The target is a ketosteroid isomerase from an unclassified Haladaptatus.

Target sequence: MDSEVVVRAYYDAIDAHDYETFAGLFAPDVVHYRPDRTIEGRDTLVSFMRDDRPNKETSHELSRIAENGGTTVAEGRLLDADGDVLFAFEDDFSLTDGQITEIRTRTR

Starting nanobody, numbered sequentially along the chain, as is the target: EVKLVESGGGLVQPGGSLRLSCAASGSISRPLATGWYRQTPGKQRDLVADIDKYGDIKYGDSVKGRFTISRDNTKNTVYLQMNSLKPEDTAVYYCYGLYVGKGTYWGQGTQVTVSS

Predicted complex (target, then binder):
């Protein structure tokens, strides 16, 4: 299964505010480990990204997506609406049967 | 619900060609990825070729240069052109598609036999 396309779709859905597609990418029990919190469950993750994230007018600029054993790693920068870099990130994705089960985010 | 129907399999001589087709019905959206796996008895399915929604194509090592995947999005159909066929290409060929919110769907399989 091609995990890189699922990972690309994750960022595209966030940037397009396509939360129906976004929700469809996750297993129901997905966990997202962020530097500031852990988000458990698909519904909670979707609600957080749709309603609660600090800045919704952002875009993800990806520099690399690579598969490494059982995970897929994406590296990039988060840009604000003016194109200025907010921060750099690295996300590790775990997938089962084409659905994301775990995301680990680090920022720089 | 998505339904995948393969066609084009059969018996062919070594060095010959076949073209497989897989038509998808019941889908509201295009798949994230679609393509072909093959399986010989007692073995796991092996990737033959796939193409994703961004146009990126992957081939299995044993078929590179001989097989070509293509698709027609207006017909919801993916094709596999198989040239220079060898006896080791004998297998059941399965079409697949990966769909948002629905996971992976497989066709019923079509037999390809390469023999004198």
């Amino acid at each position: 299964m091609d995990s890189e396309v699922v990972v690309r779709a994750y960022y595209d859905a966030i940037d397009a505010h396509d939360y129906e597609t976004f929700a469809g990418l996750f297993a129901p029990d997905v966990v997202h480990y962020r530097p500031d919190r852990t988000i458990e469950g698909r519904d909670t993750l979707v609600s957080f990204m749709r309603d609660d994230r600090p800045n919704k007018e952002t875009s993800h600029e990806l520099s690399r997506i690579a598969e490494n054993g059982g995970t897929t790693v994406a590296e990039g920068r988060l840009l604000d609406a003016d194109g200025d870099v907010l921060f750099a990130f690295e996300d590790d994705f775990s997938l089962t049967d084409g659905q994301i089960t775990e995301i680990r985010t680090r920022t720089r | 619900e998505v339904k995948l129907v393969e066609s084009g399999g059969g018996l062919v001589q070594p060095g010959g060609s076949l073209r497989l087709s897989c038509a998808a019905s019941g889908s509201i959206s295009r798949p994230l990825a679609t393509g072909w796996y093959r399986q010989t008895p007692g073995k796991q399915r092996d990737l033959v070729a796939d193409i994703d929604k961004y146009g990126d194509i992957k081939y299995g090592d044993s078929v590179k240069g001989r097989f070509t995947i293509s698709r027609d999005n207006t017909k919801n159909t993916v094709y596999l052109q198989m040239n220079s066929l060898k006896p080791e290409d004998t297998a059941v060929y399965y079409c697949y598609g990966l769909y948002v919110g629905k996971g992976t769907y497989w066709g019923q399989g079509t037999q390809v036999t390469v023999s004198s």

Every structure and binding outcome here is a computed prediction, and none has been measured in an experiment.

## Mutant 1: positions 30, 52 and 98

We begin with Arg30Lys, Asp52Asn and Leu98Trp, and the nanobody ranks better than the starting design. In CDR2, Asn52 still touches the target's Val5 but removes a negative charge from beside its Asp2, probably easing repulsion. In CDR3, Leu98 meets only the target's Met1, whereas the broad tryptophan ring also reaches its Gly98. Residue 30 has no stable contact in either form. We cannot divide the credit, and all three substitutions enter the parent sequence, our best design so far.

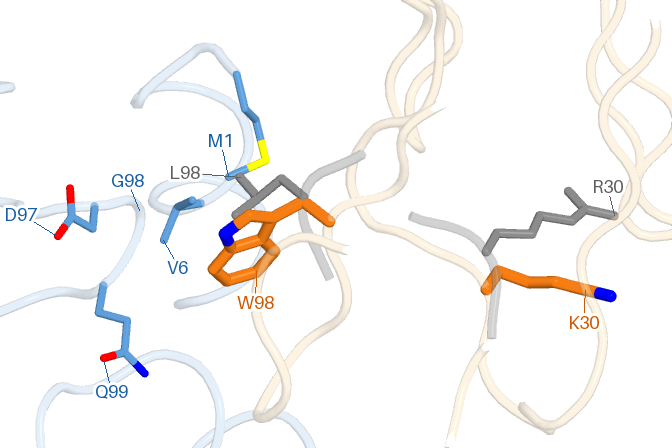
Leu98Trp and Arg30Lys, old side chains in gray and new in orange, with target residues including Met1 and Gly98 in blue. These views use one predicted model apiece and draw its polar contacts as dashes; some don't hold up in repeat predictions, and the text doesn't count them.

## Mutant 2: positions 33, 54 and 98

With Ala33Tyr, Tyr54Glu and Trp98Met, predicted binding is much weaker, and the nanobody cannot be placed reliably. In the parent, Tyr54 lies along a target helix, against Val5, Arg8 and Asp12, and hydrogen bonds to Asp12 and the Ala9 backbone. Glutamate would bring like charge to that aspartate. Tyrosine at 33 may crowd the target's Met1, while methionine at 98 gives up the flat ring.

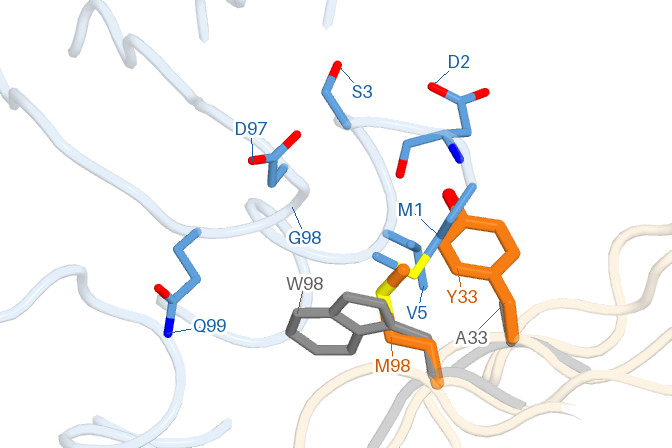
Trp98Met and Ala33Tyr, overlaid on the parent's binding position, with target Met1, Val5 and Gly98.

## Mutant 3: positions 53, 98 and 100

Lys53Leu, Trp98Lys and Val100Tyr together rank far worse, leaving no dependable complex. Lys53 has no lasting contact to lose, so suspicion falls on CDR3. Lysine puts a charge beside the target's greasy Met1, and tyrosine may be too large where Val100 nestles against target Thr21, Gly24 and Leu25.

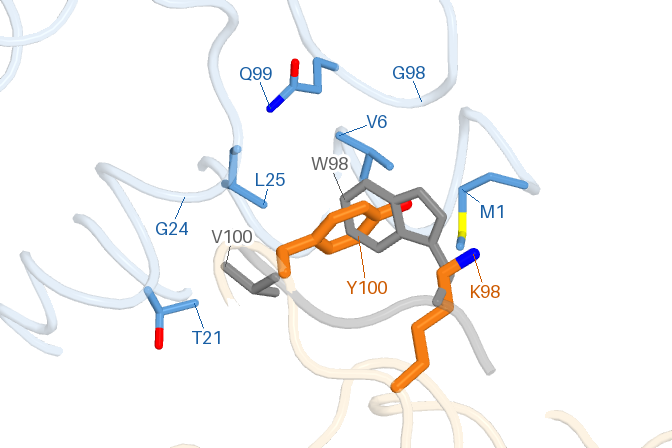
Val100Tyr and Trp98Lys with target Met1, Thr21, Gly24 and Leu25.

## Mutant 4: positions 50, 52 and 54

Next come Asp50Leu, Asn52Phe and Tyr54Met, a combination markedly inferior by the score. The nanobody shifts. Phe52 covers the target's Val5 and Arg8, Leu50 only grazes Val5, and Met54 moves to target Asp12, Ala13, Ala16 and Asp18. The tyrosine's hydrogen bonds vanish, as does the salt bridge from binder Asp56 to Arg8. A greasier CDR2 seems a poor exchange for these polar links.

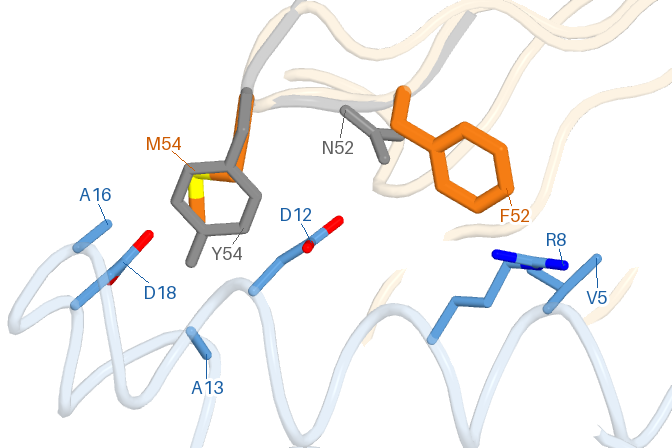
Tyr54Met and Asn52Phe, with the parent overlaid on the new binding position, near target Val5, Arg8, Asp12 and Ala16.

## Mutant 5: positions 32 and 54

Pairing Leu32Asn with Tyr54Met makes predicted binding far weaker. No trustworthy arrangement emerges, so we reason from the parent, where CDR1's Leu32 rests on target Val6 and Ala9. A polar amide suits that nonpolar patch poorly, and methionine lacks the hydroxyl of Tyr54. Both holds on this helix are probably loosened.

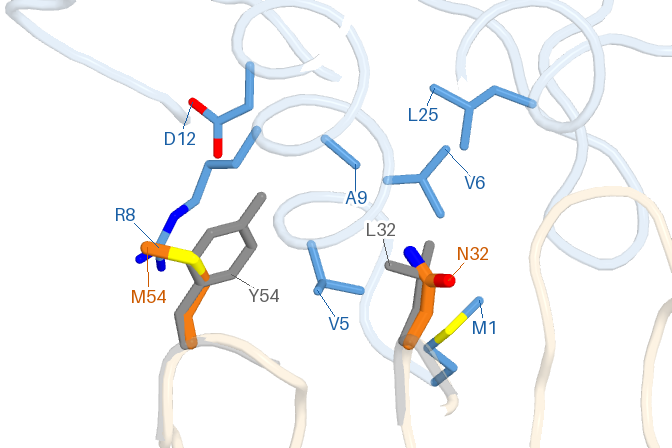
Tyr54Met and Leu32Asn, overlaid on the parent's binding position, with target Val6, Ala9 and Asp12.

## Mutant 6: positions 53, 54 and 98

The mutant carrying Lys53Met, Tyr54His and Trp98Ser ranks much worse, and its placement is uncertain. Histidine is aromatic and can hydrogen bond, but may be too short to replace tyrosine at the target's Ala9 and Asp12. Serine, meanwhile, removes nearly all the surface that Trp98 offers the target's Met1.

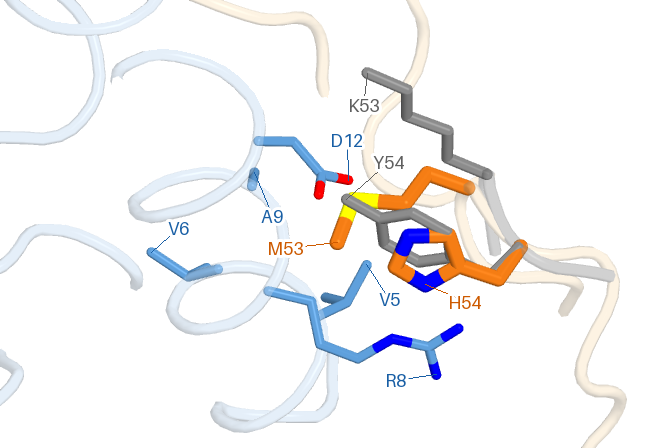
Tyr54His and Lys53Met, overlaid on the parent's binding position, with target Val5, Arg8, Ala9 and Asp12.

## Mutant 7: positions 56, 58 and 100

Asp56Glu, Lys58Asn and Val100Gln leave the design greatly inferior by the score, with no convincing complex. Glutamate keeps the charge that pairs with target Arg8, but changes its reach. Asparagine removes a positive charge near target Asp2, and glutamine brings a long polar chain to Val100's seat by target Gly24 and Leu25. Any of them could contribute.

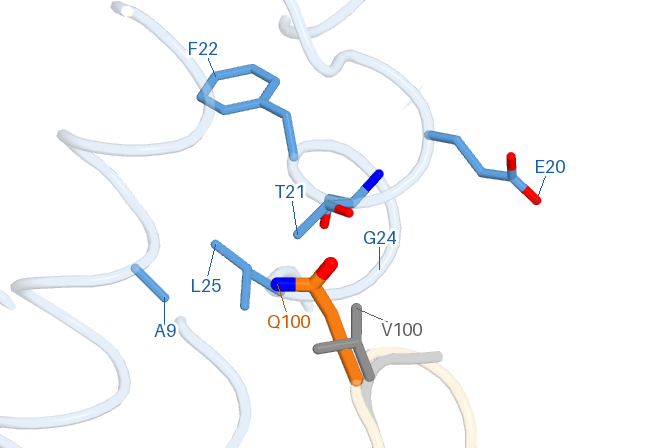
Val100Gln, overlaid on the parent's binding position, with target Thr21, Gly24 and Leu25.

## Mutant 8: positions 32, 56 and 98

For Leu32Ile, Asp56Asn and Trp98Ser, predicted binding is weaker. The nanobody sits differently, with thinner contacts at all three positions. Ile32 keeps the target's Ala9 but loses Val6. Neutral Asn56 gives up the Arg8 salt bridge and only brushes Asp12, while Ser98 skims Val5 instead of covering Met1.

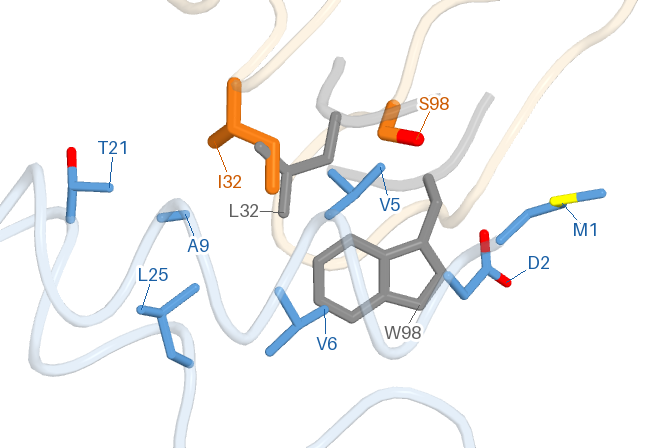
Leu32Ile and Trp98Ser with target Met1, Val5, Val6 and Ala9.

## Mutant 9: positions 56 and 100

Asp56His with Val100Pro leaves the ranking essentially unchanged. In a shifted complex, His56 leans on the target's Arg8 and hydrogen bonds to Asp12, while Pro100 makes no lasting contact. New hydrogen bonds, from binder Tyr37 to the target's Asp2 backbone and from Asn52 to Asp12, may offset the losses. Neither the Arg8 salt bridge nor Val100 looks indispensable, but we keep the parent sequence.

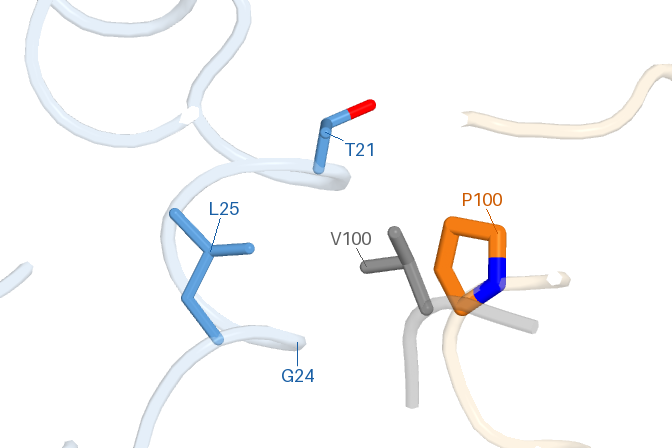
Val100Pro with target Thr21, Gly24 and Leu25.

## Mutant 10: positions 29, 56 and 104

Now take Ser29Thr, Asp56Lys and Thr104Tyr: predicted binding is much stronger. In CDR3, Thr104 has no stable partner, but tyrosine reaches the target's Met1 and Asp97 and hydrogen bonds to the Met1 backbone. Binder Tyr96 also gains contact with Met1, which now has three aromatic rings around it. The charge reversal at 56 trades a salt bridge with target Arg8 for one with Glu4. Residue 29 stays out of contact, so the other two are the likelier causes. All three join the parent sequence.

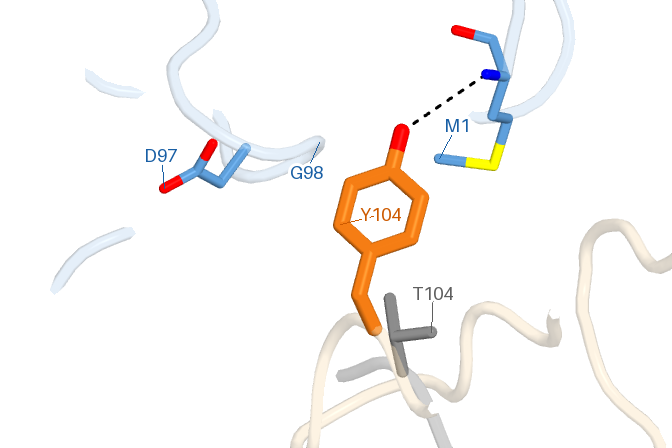
Thr104Tyr with target Met1, Asp97 and Gly98.

## Mutant 11: positions 100 and 104

Against this new parent, Val100Thr and Tyr104Leu rank far worse. The nanobody adopts another orientation, with Thr100 away from target Thr21 and Gly24, and Leu104 beside Asp2 instead of Met1 and Asp97. Leucine cannot make the tyrosine's side-chain hydrogen bonds, which may matter alongside the lost ring.

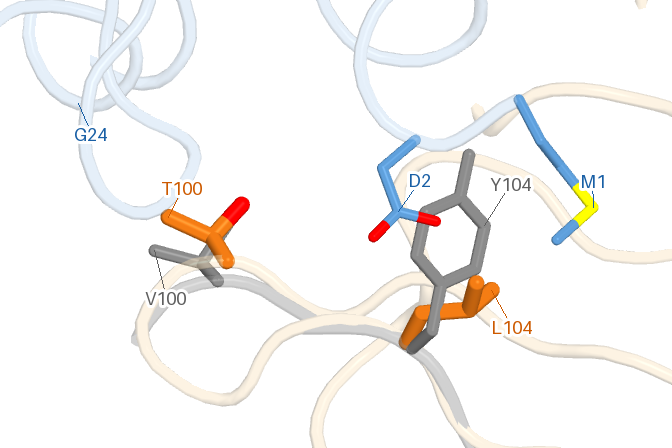
Tyr104Leu and Val100Thr, with the parent overlaid on the new binding position, near target Met1, Asp2 and Gly24.

## Mutant 12: positions 31 and 53

With Pro31Ile and Lys53Ile, the design is superior by the score. Their own contacts do not explain it: residue 31 has no stable partner, and 53 just grazes target Val5 either way. However, neighboring Lys30 gains a salt bridge to the target's Asp18 and a hydrogen bond to Thr21, while Leu32 leaves Val5. Perhaps removing proline lets CDR1 settle differently. Both isoleucines are carried forward.

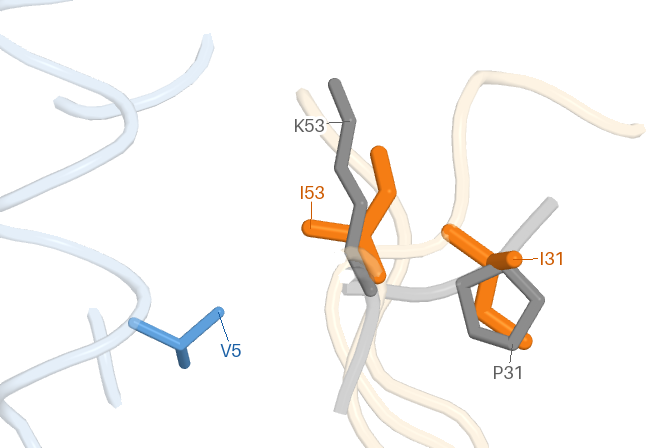
Lys53Ile and Pro31Ile with target Val5.

## Mutant 13: positions 56 and 104

Lys56Asp plus Tyr104Pro weakens predicted binding sharply. Asp56 returns from the target's Glu4 to Arg8, so a salt bridge survives, but Pro104 retains none of the tyrosine's contacts with Met1 and Asp97. Binder Leu32 also slips off Val6 and Ala9. This undoes both interface changes of mutant 10, so we still cannot separate them.

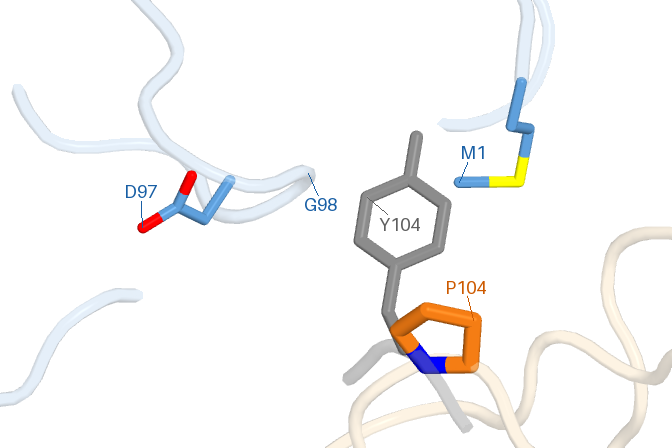
Tyr104Pro with target Met1, Asp97 and Gly98.

## Mutant 14: positions 58 and 96

The pair Lys58Arg and Tyr96Val ranks much worse. Arginine keeps the positive charge and touches the target's Asp2, yet does not reproduce the lysine's salt bridge. Valine appears too short to reach Met1 as Tyr96 does. Both losses fall at the start of the target chain.

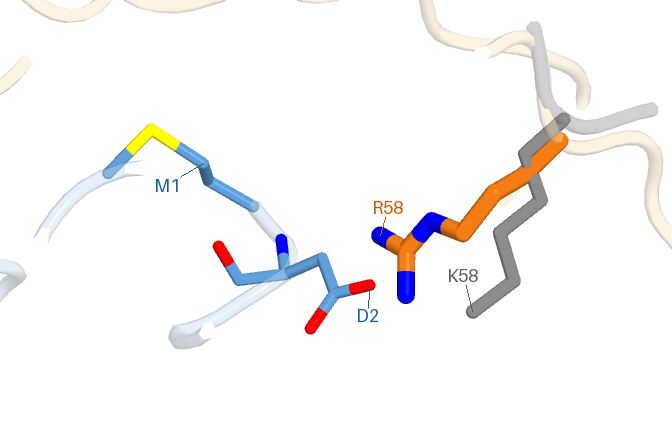
Lys58Arg with target Met1 and Asp2.

## Mutant 15: positions 54 and 101

Combining Tyr54Met with Gly101Lys is far inferior by the score, and no reliable placement is found. In the parent, Gly101 forms a backbone hydrogen bond with the target's Gly24. Such a close approach may need glycine's small size and flexibility, though the missing Tyr54 hydrogen bonds could equally be responsible.

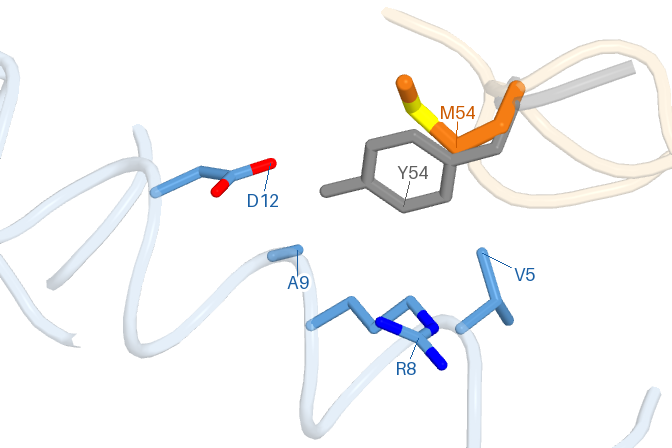
Tyr54Met, overlaid on the parent's binding position, with target Val5, Arg8, Ala9 and Asp12.

## Mutant 16: positions 56, 98 and 104

Predicted binding is much weaker with Lys56Arg, Trp98Leu and Tyr104Ala. In the parent, Trp98 spans the target's Met1, Leu25, Gly98 and Gln99 and hydrogen bonds to its Asp97 backbone. Here the nanobody docks differently: Leu98 meets Val5 and Val6, Ala104 hardly reaches Asp2, and Arg56 pairs with Asp12 instead of Glu4. Removing two rings probably releases the grip on Met1.

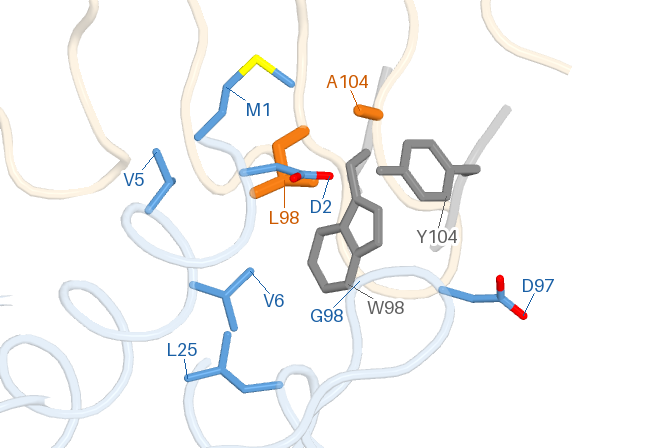
Trp98Leu and Tyr104Ala with target Met1, Val5, Val6 and Asp97.

## Mutant 17: positions 33, 96 and 104

Ala33Met, Tyr96Ile and Tyr104Glu put the design far lower in the ranking. Met33 still touches the target's Met1, but Ile96 and Glu104 both lose hold of it, and glutamate may be repelled by target Asp97. Binder Leu32 moves from Val6 and Ala9 onto Met1, apparently without making up for the two tyrosines.

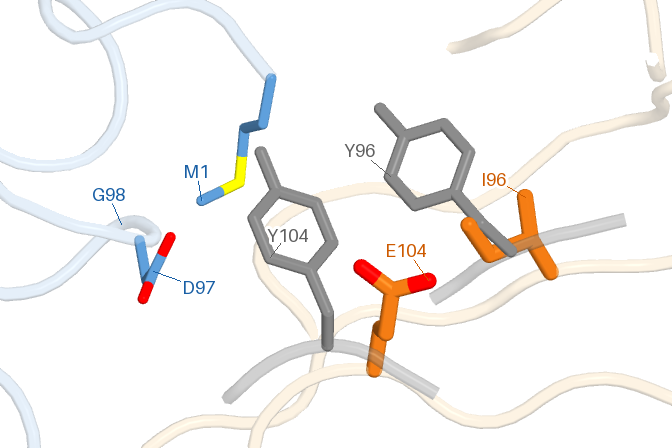
Tyr104Glu and Tyr96Ile with target Met1, Asp97 and Gly98.

## Mutant 18: positions 32, 54 and 101

Leu32Ile, Tyr54Phe and Gly101Ala are considerably inferior by the score, giving no credible complex. Each change is chemically small. Phenylalanine lacks only the hydroxyl available to the target's Asp12 and Ala9, isoleucine moves a branch near Val6, and alanine adds a methyl near Gly24. The fit seems exacting, though we cannot say at which position.

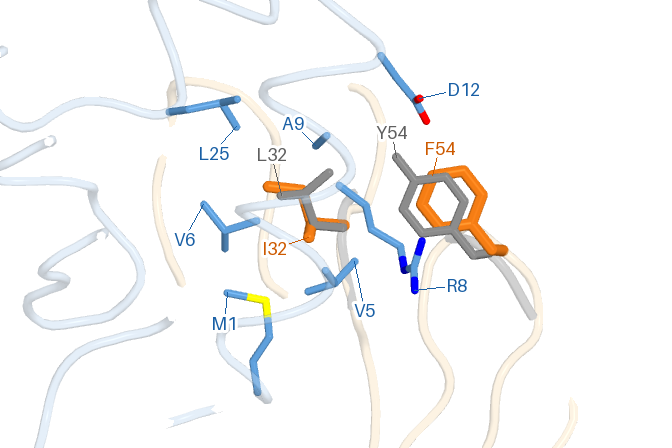
Tyr54Phe and Leu32Ile, overlaid on the parent's binding position, with target Val6, Ala9 and Asp12.

## Mutant 19: positions 54 and 96

Tyr54Leu together with Tyr96Arg gives far weaker predicted binding, and the nanobody's position is unresolved. Leucine offers no side-chain hydrogen bond to the target's Ala9 or Asp12, and arginine replaces a ring against Met1 with a flexible, charged chain. Two separate anchors are probably disturbed at once.

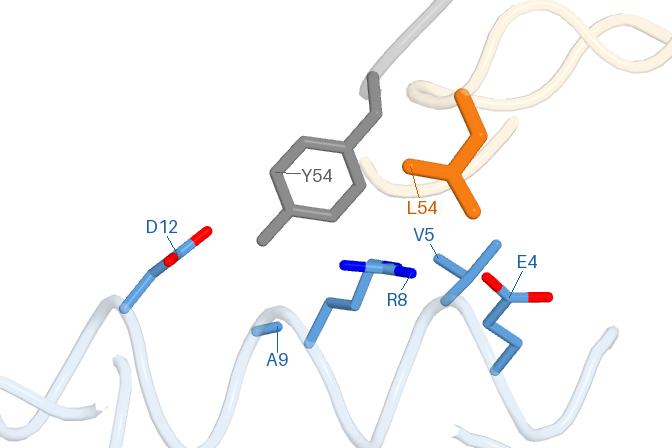
Tyr54Leu with target Val5, Arg8, Ala9 and Asp12.

## The design and its target

The best design overall is mutant 12, which ranks far better than the start and has a confidently predicted interface. It carries Ser29Thr, Arg30Lys, Pro31Ile, Asp52Asn, Lys53Ile, Asp56Lys, Leu98Trp and Thr104Tyr.

Final sequence: EVKLVESGGGLVQPGGSLRLSCAASGSITKILATGWYRQTPGKQRDLVADINIYGKIKYGDSVKGRFTISRDNTKNTVYLQMNSLKPEDTAVYYCYGWYVGKGYYWGQGTQVTVSS

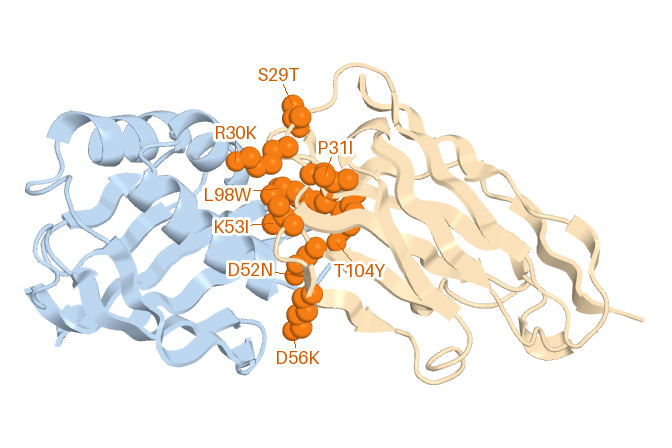
The whole final complex, target in pale blue and nanobody in pale orange, with side chains that differ from the start as orange spheres.

So what does this target want? Every mutant changes several residues, so our answers are inferences. The predictions favor aromatic rings around the target's Met1, supplied by binder Tyr96, Trp98 and Tyr104, with a small Ala33 alongside. Trp98 and Tyr104 also hydrogen bond to the target backbone.

Along the target's first helix, they favor binder Leu32 against Val6 and Ala9, and Tyr54 for both its ring and its hydroxyl. Every mutant that replaces Tyr54 ranks far worse. At target Gly24, they favor binder Gly101 with a compact, nonpolar Val100 beside it, although proline at 100 is tolerated in one shifted complex.

Around the edges, the predictions favor lysines at binder positions 30, 56 and 58, facing target Asp18, Glu4 and Asp2, and a neutral Asn52. They argue against negative charge near those acidic residues, against small or charged replacements for the rings around Met1, and against giving up the hydrogen bonds of Tyr54 for nonpolar contact alone.